Mutations in a nanobody designed against a sulfatase-modifying factor-like protein

The target is a sulfatase-modifying factor enzyme-like domain-containing protein from Rhodospirillales, possibly represented here by one domain. Its site consists mostly of loops, together with a strand and helical residues.

Target sequence: MSDDHGWGKGQRPVINVSWEDAQGYARWVSARSGLTCRLPSEREWEAAARAGTDTAFWWGDDPRANLANCRDCGPAPIYGSLPAGSFPANPWGLVDMNGNVWEWVQDCWSANRSGPIEQDLAACPQRVIKGGSWYYYSANARWDARAKNDGRLGSYNIGIRLVCEPPAPRR

Starting binder, a 115-residue nanobody: QLQLVESGGGLVQAGGSMRLSCAASRNFGKDIYGWHRQAPGKQRELVAKIYNGQTDIADSVKGRFTISRDNTKNTVYLQMNSLKVEDTAVYYCAAISPKLGALYWGQGTQVTVSS

Structure prediction before any mutation:
């Protein structure tokens, strides 16, 4: 299992990792760190992507600002992912929340965003992906854009980043 | 292992001052440190961040809050002056670590500003 790439810069995104693989990776990181590390929820991901802004992208509403890797975000398409941080960070300091690769979130797919986040993979194989990718147009790179993919399968266009927090108090 | 531990919160009257501390269990080097806050029913919002000596303060608190870092103690500080009731929130220390591939949060410290 790859231990590359997260919320920072300097490496290409890890791809071809299924949602299921991401759960295993998060457990592995949690054990090594003593923290609870996990995929973000969709709401957490969106808050981080907006970073306090009200626009479609952290920099504004015009996707053609050459500030992200998506089909129509720059002067010409880039046919592949780029190293993390090839574009400026958003106001929170996060890179590539818009474009480059889709990112798994914890949530089970629900078209109306209703329903519990926690469901086992057998009951809900379709998981939410966020952020768009180099292969997709900017409509998919908006903070609120959503897609789904089978959580048992990896894809060239889907990566991960984790959220780590202190473990819950002992009971 | 990396942990962020906040301290310094509590009850304060409007117009008062308070200093929050965030002790990191090890040096992050090139990591971005920040303070975020979450008021009841609201989303977590960035208050201030510091990276390599450069600081950025949210407009809502500019002129009242400052952020600093003591590299010898691996501690980040948030100095909050001229506090207002709307500053009432849980304040979280955050770190972005590209080496570890994660966004890290502390447990949070409550700040309550009474009128």

Numbering is sequential along each chain, with no antibody scheme applied. All structures and effects on binding are computed, and none is experimentally tested. Each variant derives from the template, the best design so far.

1. Ile96Thr, Ala102Tyr, Leu103Tyr and Tyr104Ile alter CDR3, the binder's third binding loop. Ile96 and Leu103 touch target Trp7, Ala102 grazes it, and Tyr104 meets target Leu35 and Cys164. The predicted grip is greatly loosened. No reliable pose emerges, and no single mutation can be blamed.

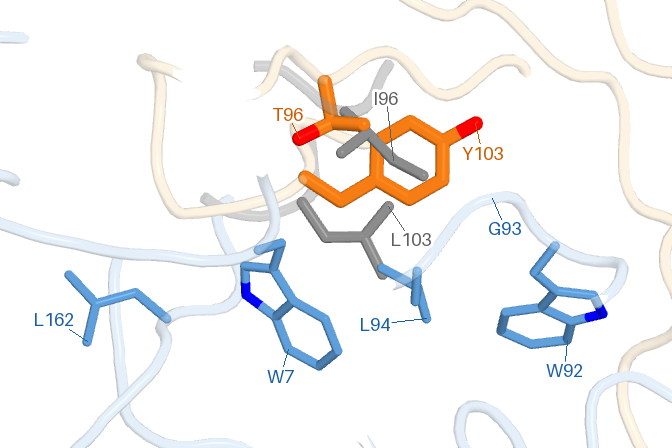
Leu103Tyr and Ile96Thr on the template's pose, with old side chains gray, new ones orange, and target residues including Trp7 and Leu94 blue. Here and below, any dashes link polar atoms that lie close in one sampled model; the text counts only contacts that most of the models share.

2. Lys49Phe replaces a CDR2 lysine that hydrogen-bonds to the backbone of target Pro91, alongside Pro98Asp, Ala102Val and Leu103Ile. The set is predicted to be very harmful to binding. Its placement is uncertain, but phenylalanine's side chain cannot supply that bond, which may contribute.

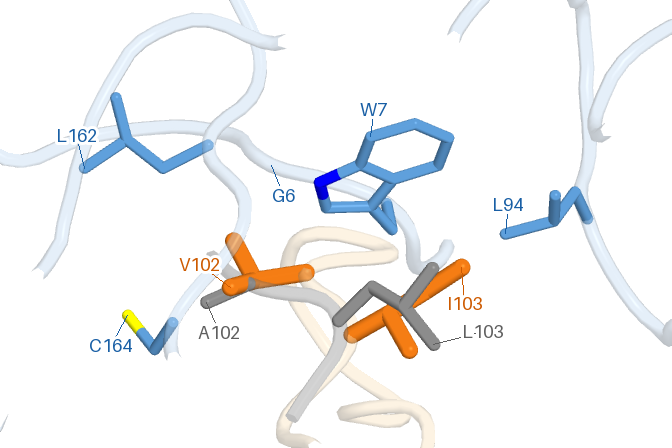
Leu103Ile and Ala102Val on the template's pose, near target Trp7 and Leu162.

3. Leu103Ala shortens a residue that rests against target Trp7 and forms backbone hydrogen bonds with target Leu162 and Cys164. The variant is expected to bind far less strongly. It has no dependable pose. Alanine retains the backbone groups, suggesting that side-chain bulk matters too.

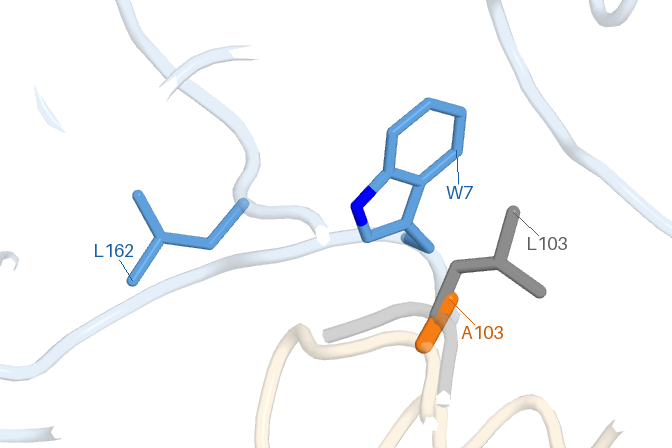
Leu103Ala on the template's pose, near target Trp7 and Leu162.

4. Ile96Phe, Pro98Gln and Gly101Leu accompany Leu103Ala. Ile96 lies against target Trp7, Gly93 and Leu94, and Pro98 against target Gly8. Relative to the template, modeled binding is much weaker. New contacts cannot be trusted, and Leu103Ala could account for the loss alone.

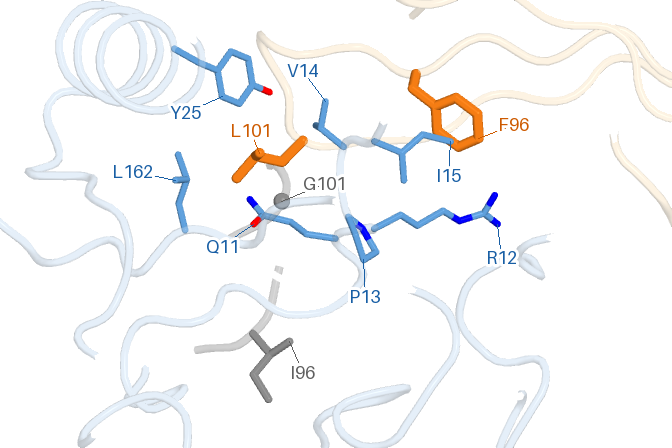
Gly101Leu and Ile96Phe with target Pro13, Tyr25 and Leu162.

5. Ile96Phe and Leu103Ala recur with Leu100Arg and Gly101Phe. Leu100 has no steady partner, while Gly101 brushes target residues including Trp7. Predicted recognition is far poorer. The pose is unresolved, and added bulk nearby apparently cannot make up for shortening Leu103.

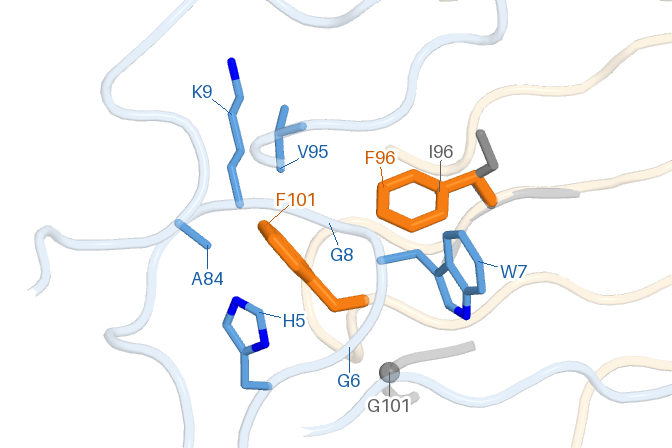
Gly101Phe and Ile96Phe on the template's pose, near target Trp7 and Val95.

6. Leu103Glu puts a negative charge in place of the leucine touching target Trp7. The binder is predicted to hold the target much less firmly. No convincing pose results, plausibly because burying a carboxylate among nonpolar groups is costly.

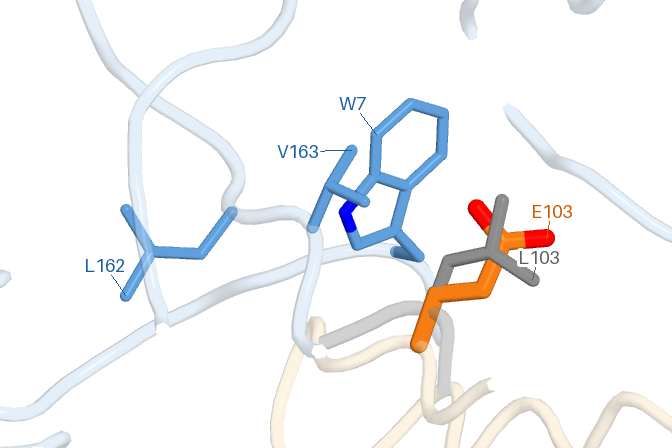
Leu103Glu on the template's pose, near target Trp7, Leu162 and Val163.

7. Pro98Lys, Gly101Arg, Ala102Phe and Leu103Phe enlarge two lightly engaged residues, 101 and 102, and replace those touching target Gly8 and Trp7. The predicted grip tightens, and this variant becomes the template.

Arg101 meets target Ala84 and hydrogen-bonds to the backbone of target Val95, despite lying near the similarly charged target Arg161. Phe102 contacts target Tyr25, Val29 and Leu162. Phe103 keeps the backbone bonds and touches target Trp92 and Leu94, while Lys98 has no steady partner. Fuller packing probably helps, although the individual contributions are not separated.

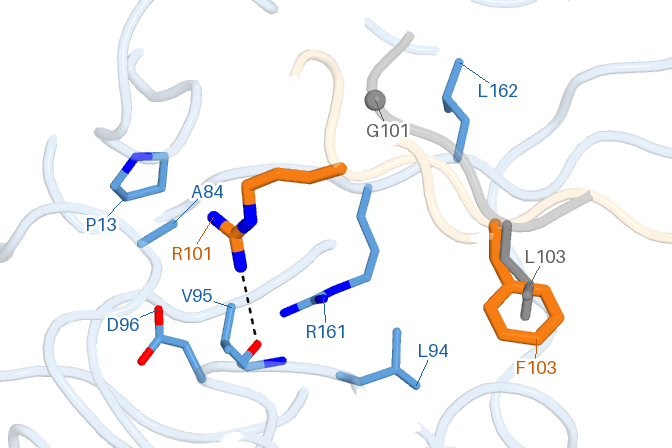
Gly101Arg and Leu103Phe with target Ala84, Leu94, Val95 and Arg161.

8. Tyr51Lys and Leu100Ala change residues with little or no contact, while Ile96Phe and Phe103Glu replace two that touch target Leu94. The combination is predicted to impair binding severely. Its pose is unreliable, and glutamate at 103 is a likely contributor, given variant 6.

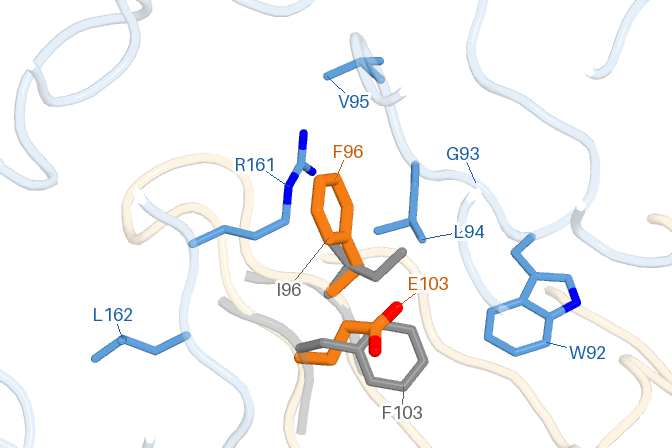
Phe103Glu and Ile96Phe on the template's pose, near target Trp92 and Leu94.

9. Phe102Arg replaces the ring lying against target Tyr25, Val29 and Leu162. The variant is expected to bind far less strongly. It cannot be placed with confidence, probably because this hydrophobic patch offers little to compensate for burying a charge.

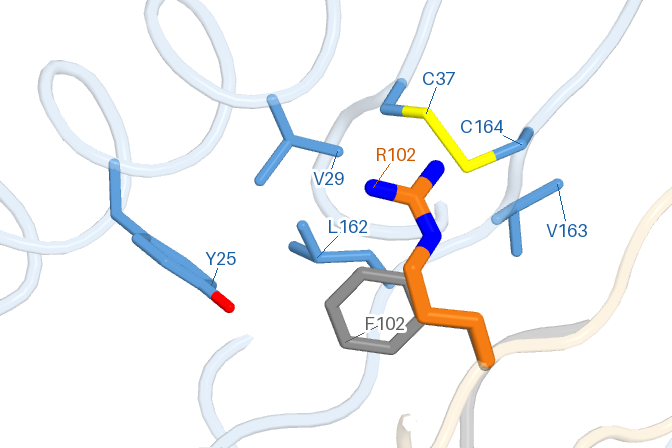
Phe102Arg on the template's pose, near target Tyr25, Val29 and Leu162.

10. Ile96Asp, Arg101Tyr, Phe102Leu and Phe103Leu change residues whose target partners include Gly93, Ala84, Leu162 and Trp92, respectively. Against the template, computed binding is much weaker. The new contacts are uncertain, though exchanging nonpolar Ile96 for a short acid is one plausible cause.

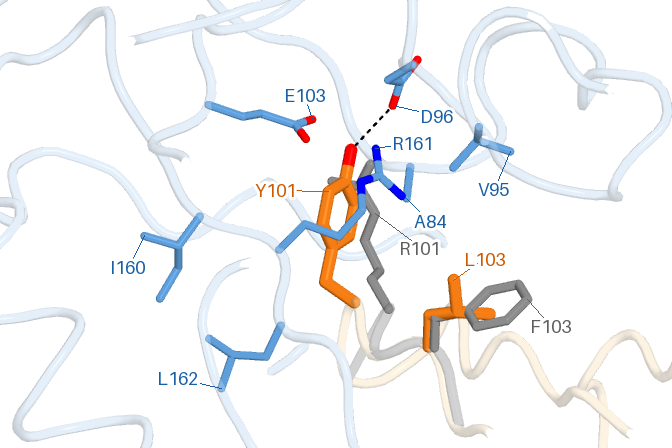
Arg101Tyr and Phe103Leu with target Ala84, Arg161 and Leu162.

11. Phe102Met substitutes a flexible chain for the ring contacting target Tyr25, Val29 and Leu162. Predicted recognition is about the same, and the template stays. Met102 keeps only target Leu162, suggesting that the other two contacts are dispensable.

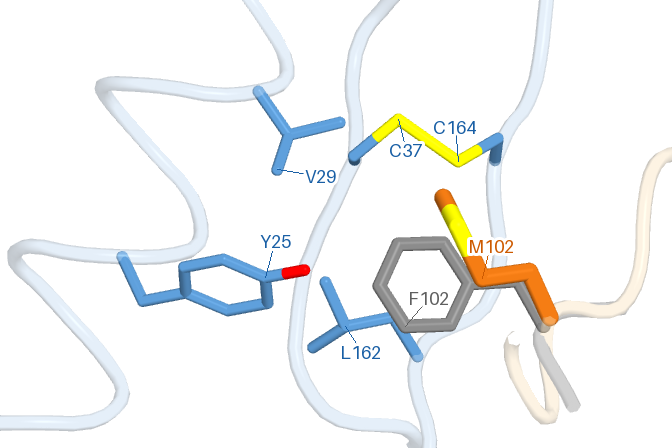
Phe102Met with target Tyr25, Val29 and Leu162.

12. Phe103Leu restores the starting residue, removing a ring that touches target Trp92 and Leu94. The binder is predicted to hold the target more firmly, and the mutation joins the template. Leu103 retains the backbone bonds to target Leu162 and Cys164, but the ring's contacts disappear, and binder Phe102 loses target Val29. These contacts do not explain the gain, though leucine may fit more easily beside the strand.

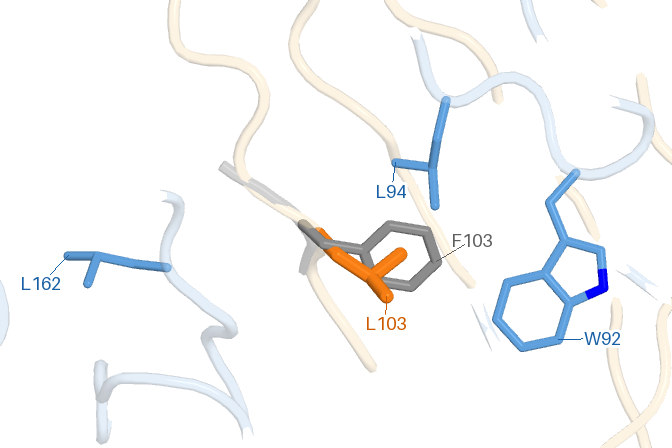
Phe103Leu with target Trp92, Leu94 and Leu162.

13. Phe102Leu alters the residue resting on target Leu162. The modeled grip is greatly loosened. Leu102 still touches that residue, but binder Arg101 now presses against target Arg161. Charge repulsion may contribute, as may leucine's branched shape, since unbranched methionine is tolerated on the previous template.

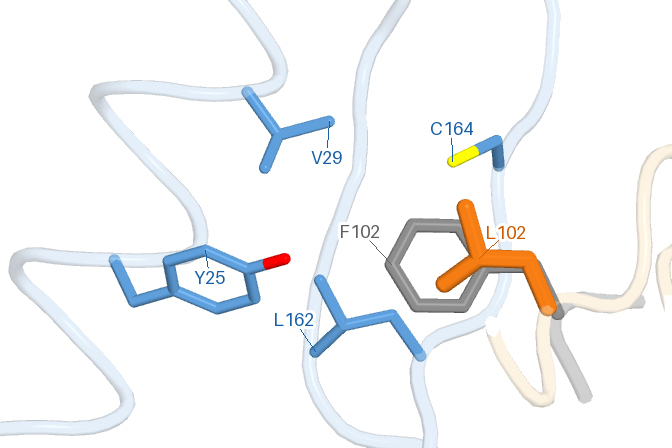
Phe102Leu with target Tyr25, Val29 and Leu162.

14. Leu100Ala, Arg101Leu, Phe102Arg and Leu103Ala rewrite a stretch contacting target Trp7, Ala84, Leu162 and Cys164. The set is predicted to be very damaging to binding. No reliable pose remains, consistent with the separate effects of Phe102Arg and Leu103Ala on earlier templates.

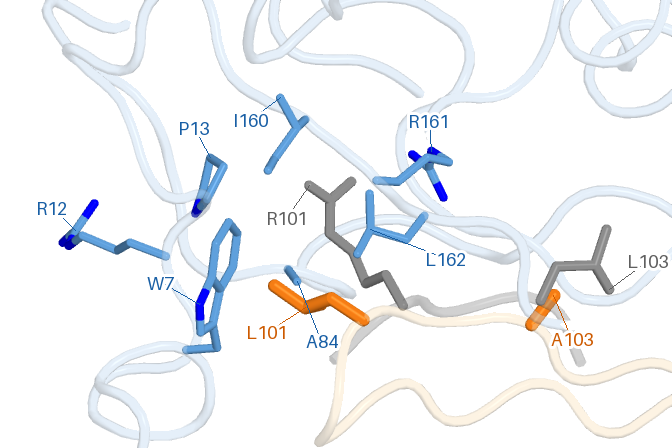
Arg101Leu and Leu103Ala on the template's pose, near target Ala84 and Leu162.

15. Ile96Phe, Lys99Phe and Arg101Phe add rings alongside Leu103Ala. Ile96 touches target Gly93 and Leu94, Lys99 skims target Trp7 and Gln11, and Arg101 meets target Ala84. The variant is expected to bind far less strongly. Its placement is doubtful, and larger neighbors again appear unable to offset alanine at 103.

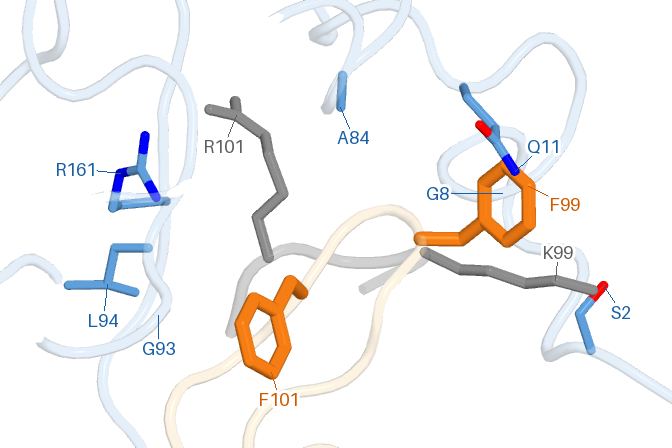
Arg101Phe and Lys99Phe on the template's pose, near target Gln11 and Ala84.

16. Lys49Glu, Leu100Asp, Phe102Arg and Tyr104Asn replace the hydrogen-bond donor to target Pro91 and side chains against target Trp7, Leu162 and Leu35. Compared with the template, predicted binding is much weaker. The pose is unresolved. Losing the donor and making hydrophobic contacts polar could both matter.

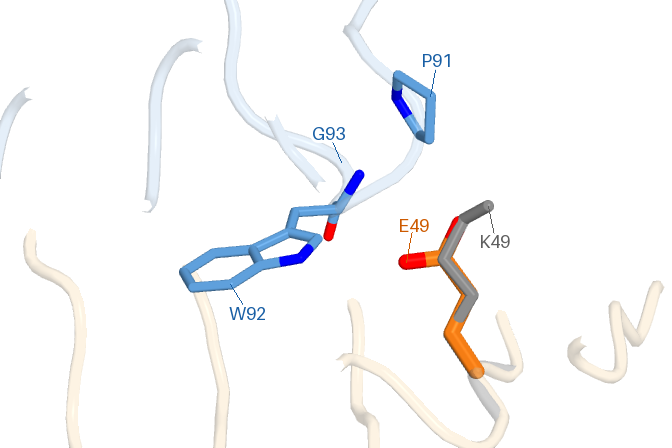
Lys49Glu on the template's pose, near target Pro91, Trp92 and Gly93.

17. Leu100Tyr enlarges the residue lying against target Trp7. Modeled recognition is essentially unchanged, so the template keeps leucine. Tyr100 touches target Trp7 and Gly8, suggesting that either side chain covers the tryptophan adequately.

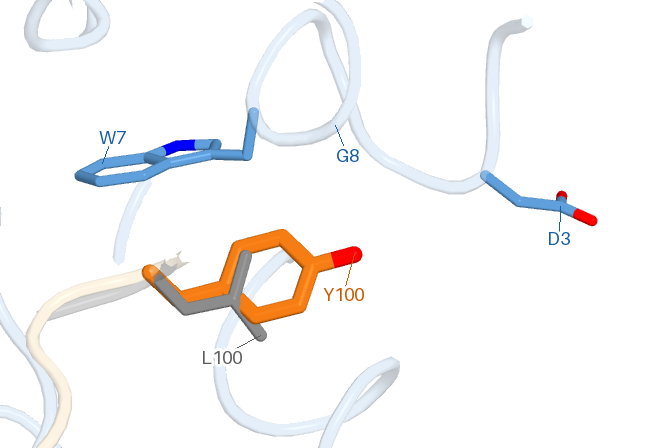
Leu100Tyr with target Asp3, Trp7 and Gly8.

18. Ile32Val, in CDR1, and Ile96Gln change residues touching target Gly93, while Leu100Ile and Arg101Lys change those against target Trp7 and Ala84. The binder is predicted to hold the target far less firmly. No trustworthy pose emerges. Polar glutamine at 96 is a suspect, but the three conservative mutations may also contribute.

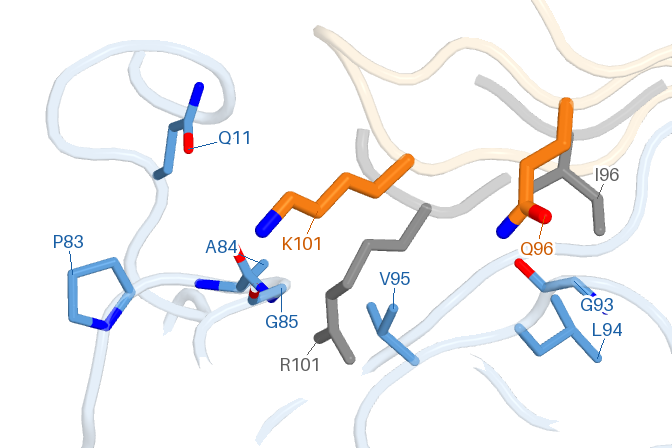
Arg101Lys and Ile96Gln on the template's pose, near target Ala84, Gly93 and Leu94.

The best design is variant 12, which differs from the start by Pro98Lys, Gly101Arg and Ala102Phe. Its predicted binding is far better than the starting design's, and its interface is modeled with confidence.

Final sequence: QLQLVESGGGLVQAGGSMRLSCAASRNFGKDIYGWHRQAPGKQRELVAKIYNGQTDIADSVKGRFTISRDNTKNTVYLQMNSLKVEDTAVYYCAAISKKLRFLYWGQGTQVTVSS

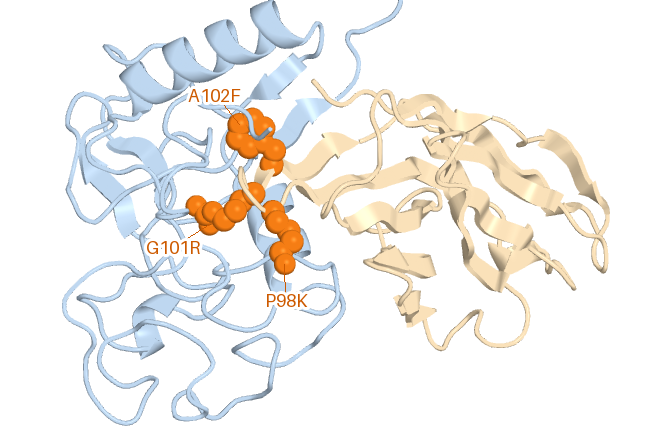
The final complex, with the target pale blue, the binder pale orange and side chains that differ from the start as orange spheres.

The predictions favor a CDR3 that pairs with the target's strand, through backbone bonds from binder Leu103 to target Leu162 and Cys164 and from framework Trp105 to target Cys164. Binder position 103 prefers leucine to phenylalanine. Position 102 suits phenylalanine against target Leu162, with methionine comparable on the template tested, and position 100 accepts leucine or tyrosine against target Trp7. Binder Arg101 reaches target Ala84, although its contribution is never isolated.

Around this core, binder Ile32 and Ile96 cover target Gly93, binder Tyr104 meets target Leu35, and binder Lys49 bonds to target Pro91. The nanobody's framework residues His36 and Leu46 rest on target Trp92. None of these is mutated alone, so the case for keeping them rests mainly on their contacts.

The predictions argue most clearly against alanine or glutamate at binder position 103 and arginine or leucine at 102. Both positions appear to need a nonpolar side chain of suitable size and shape, and additional contacts alone do not ensure stronger predicted binding.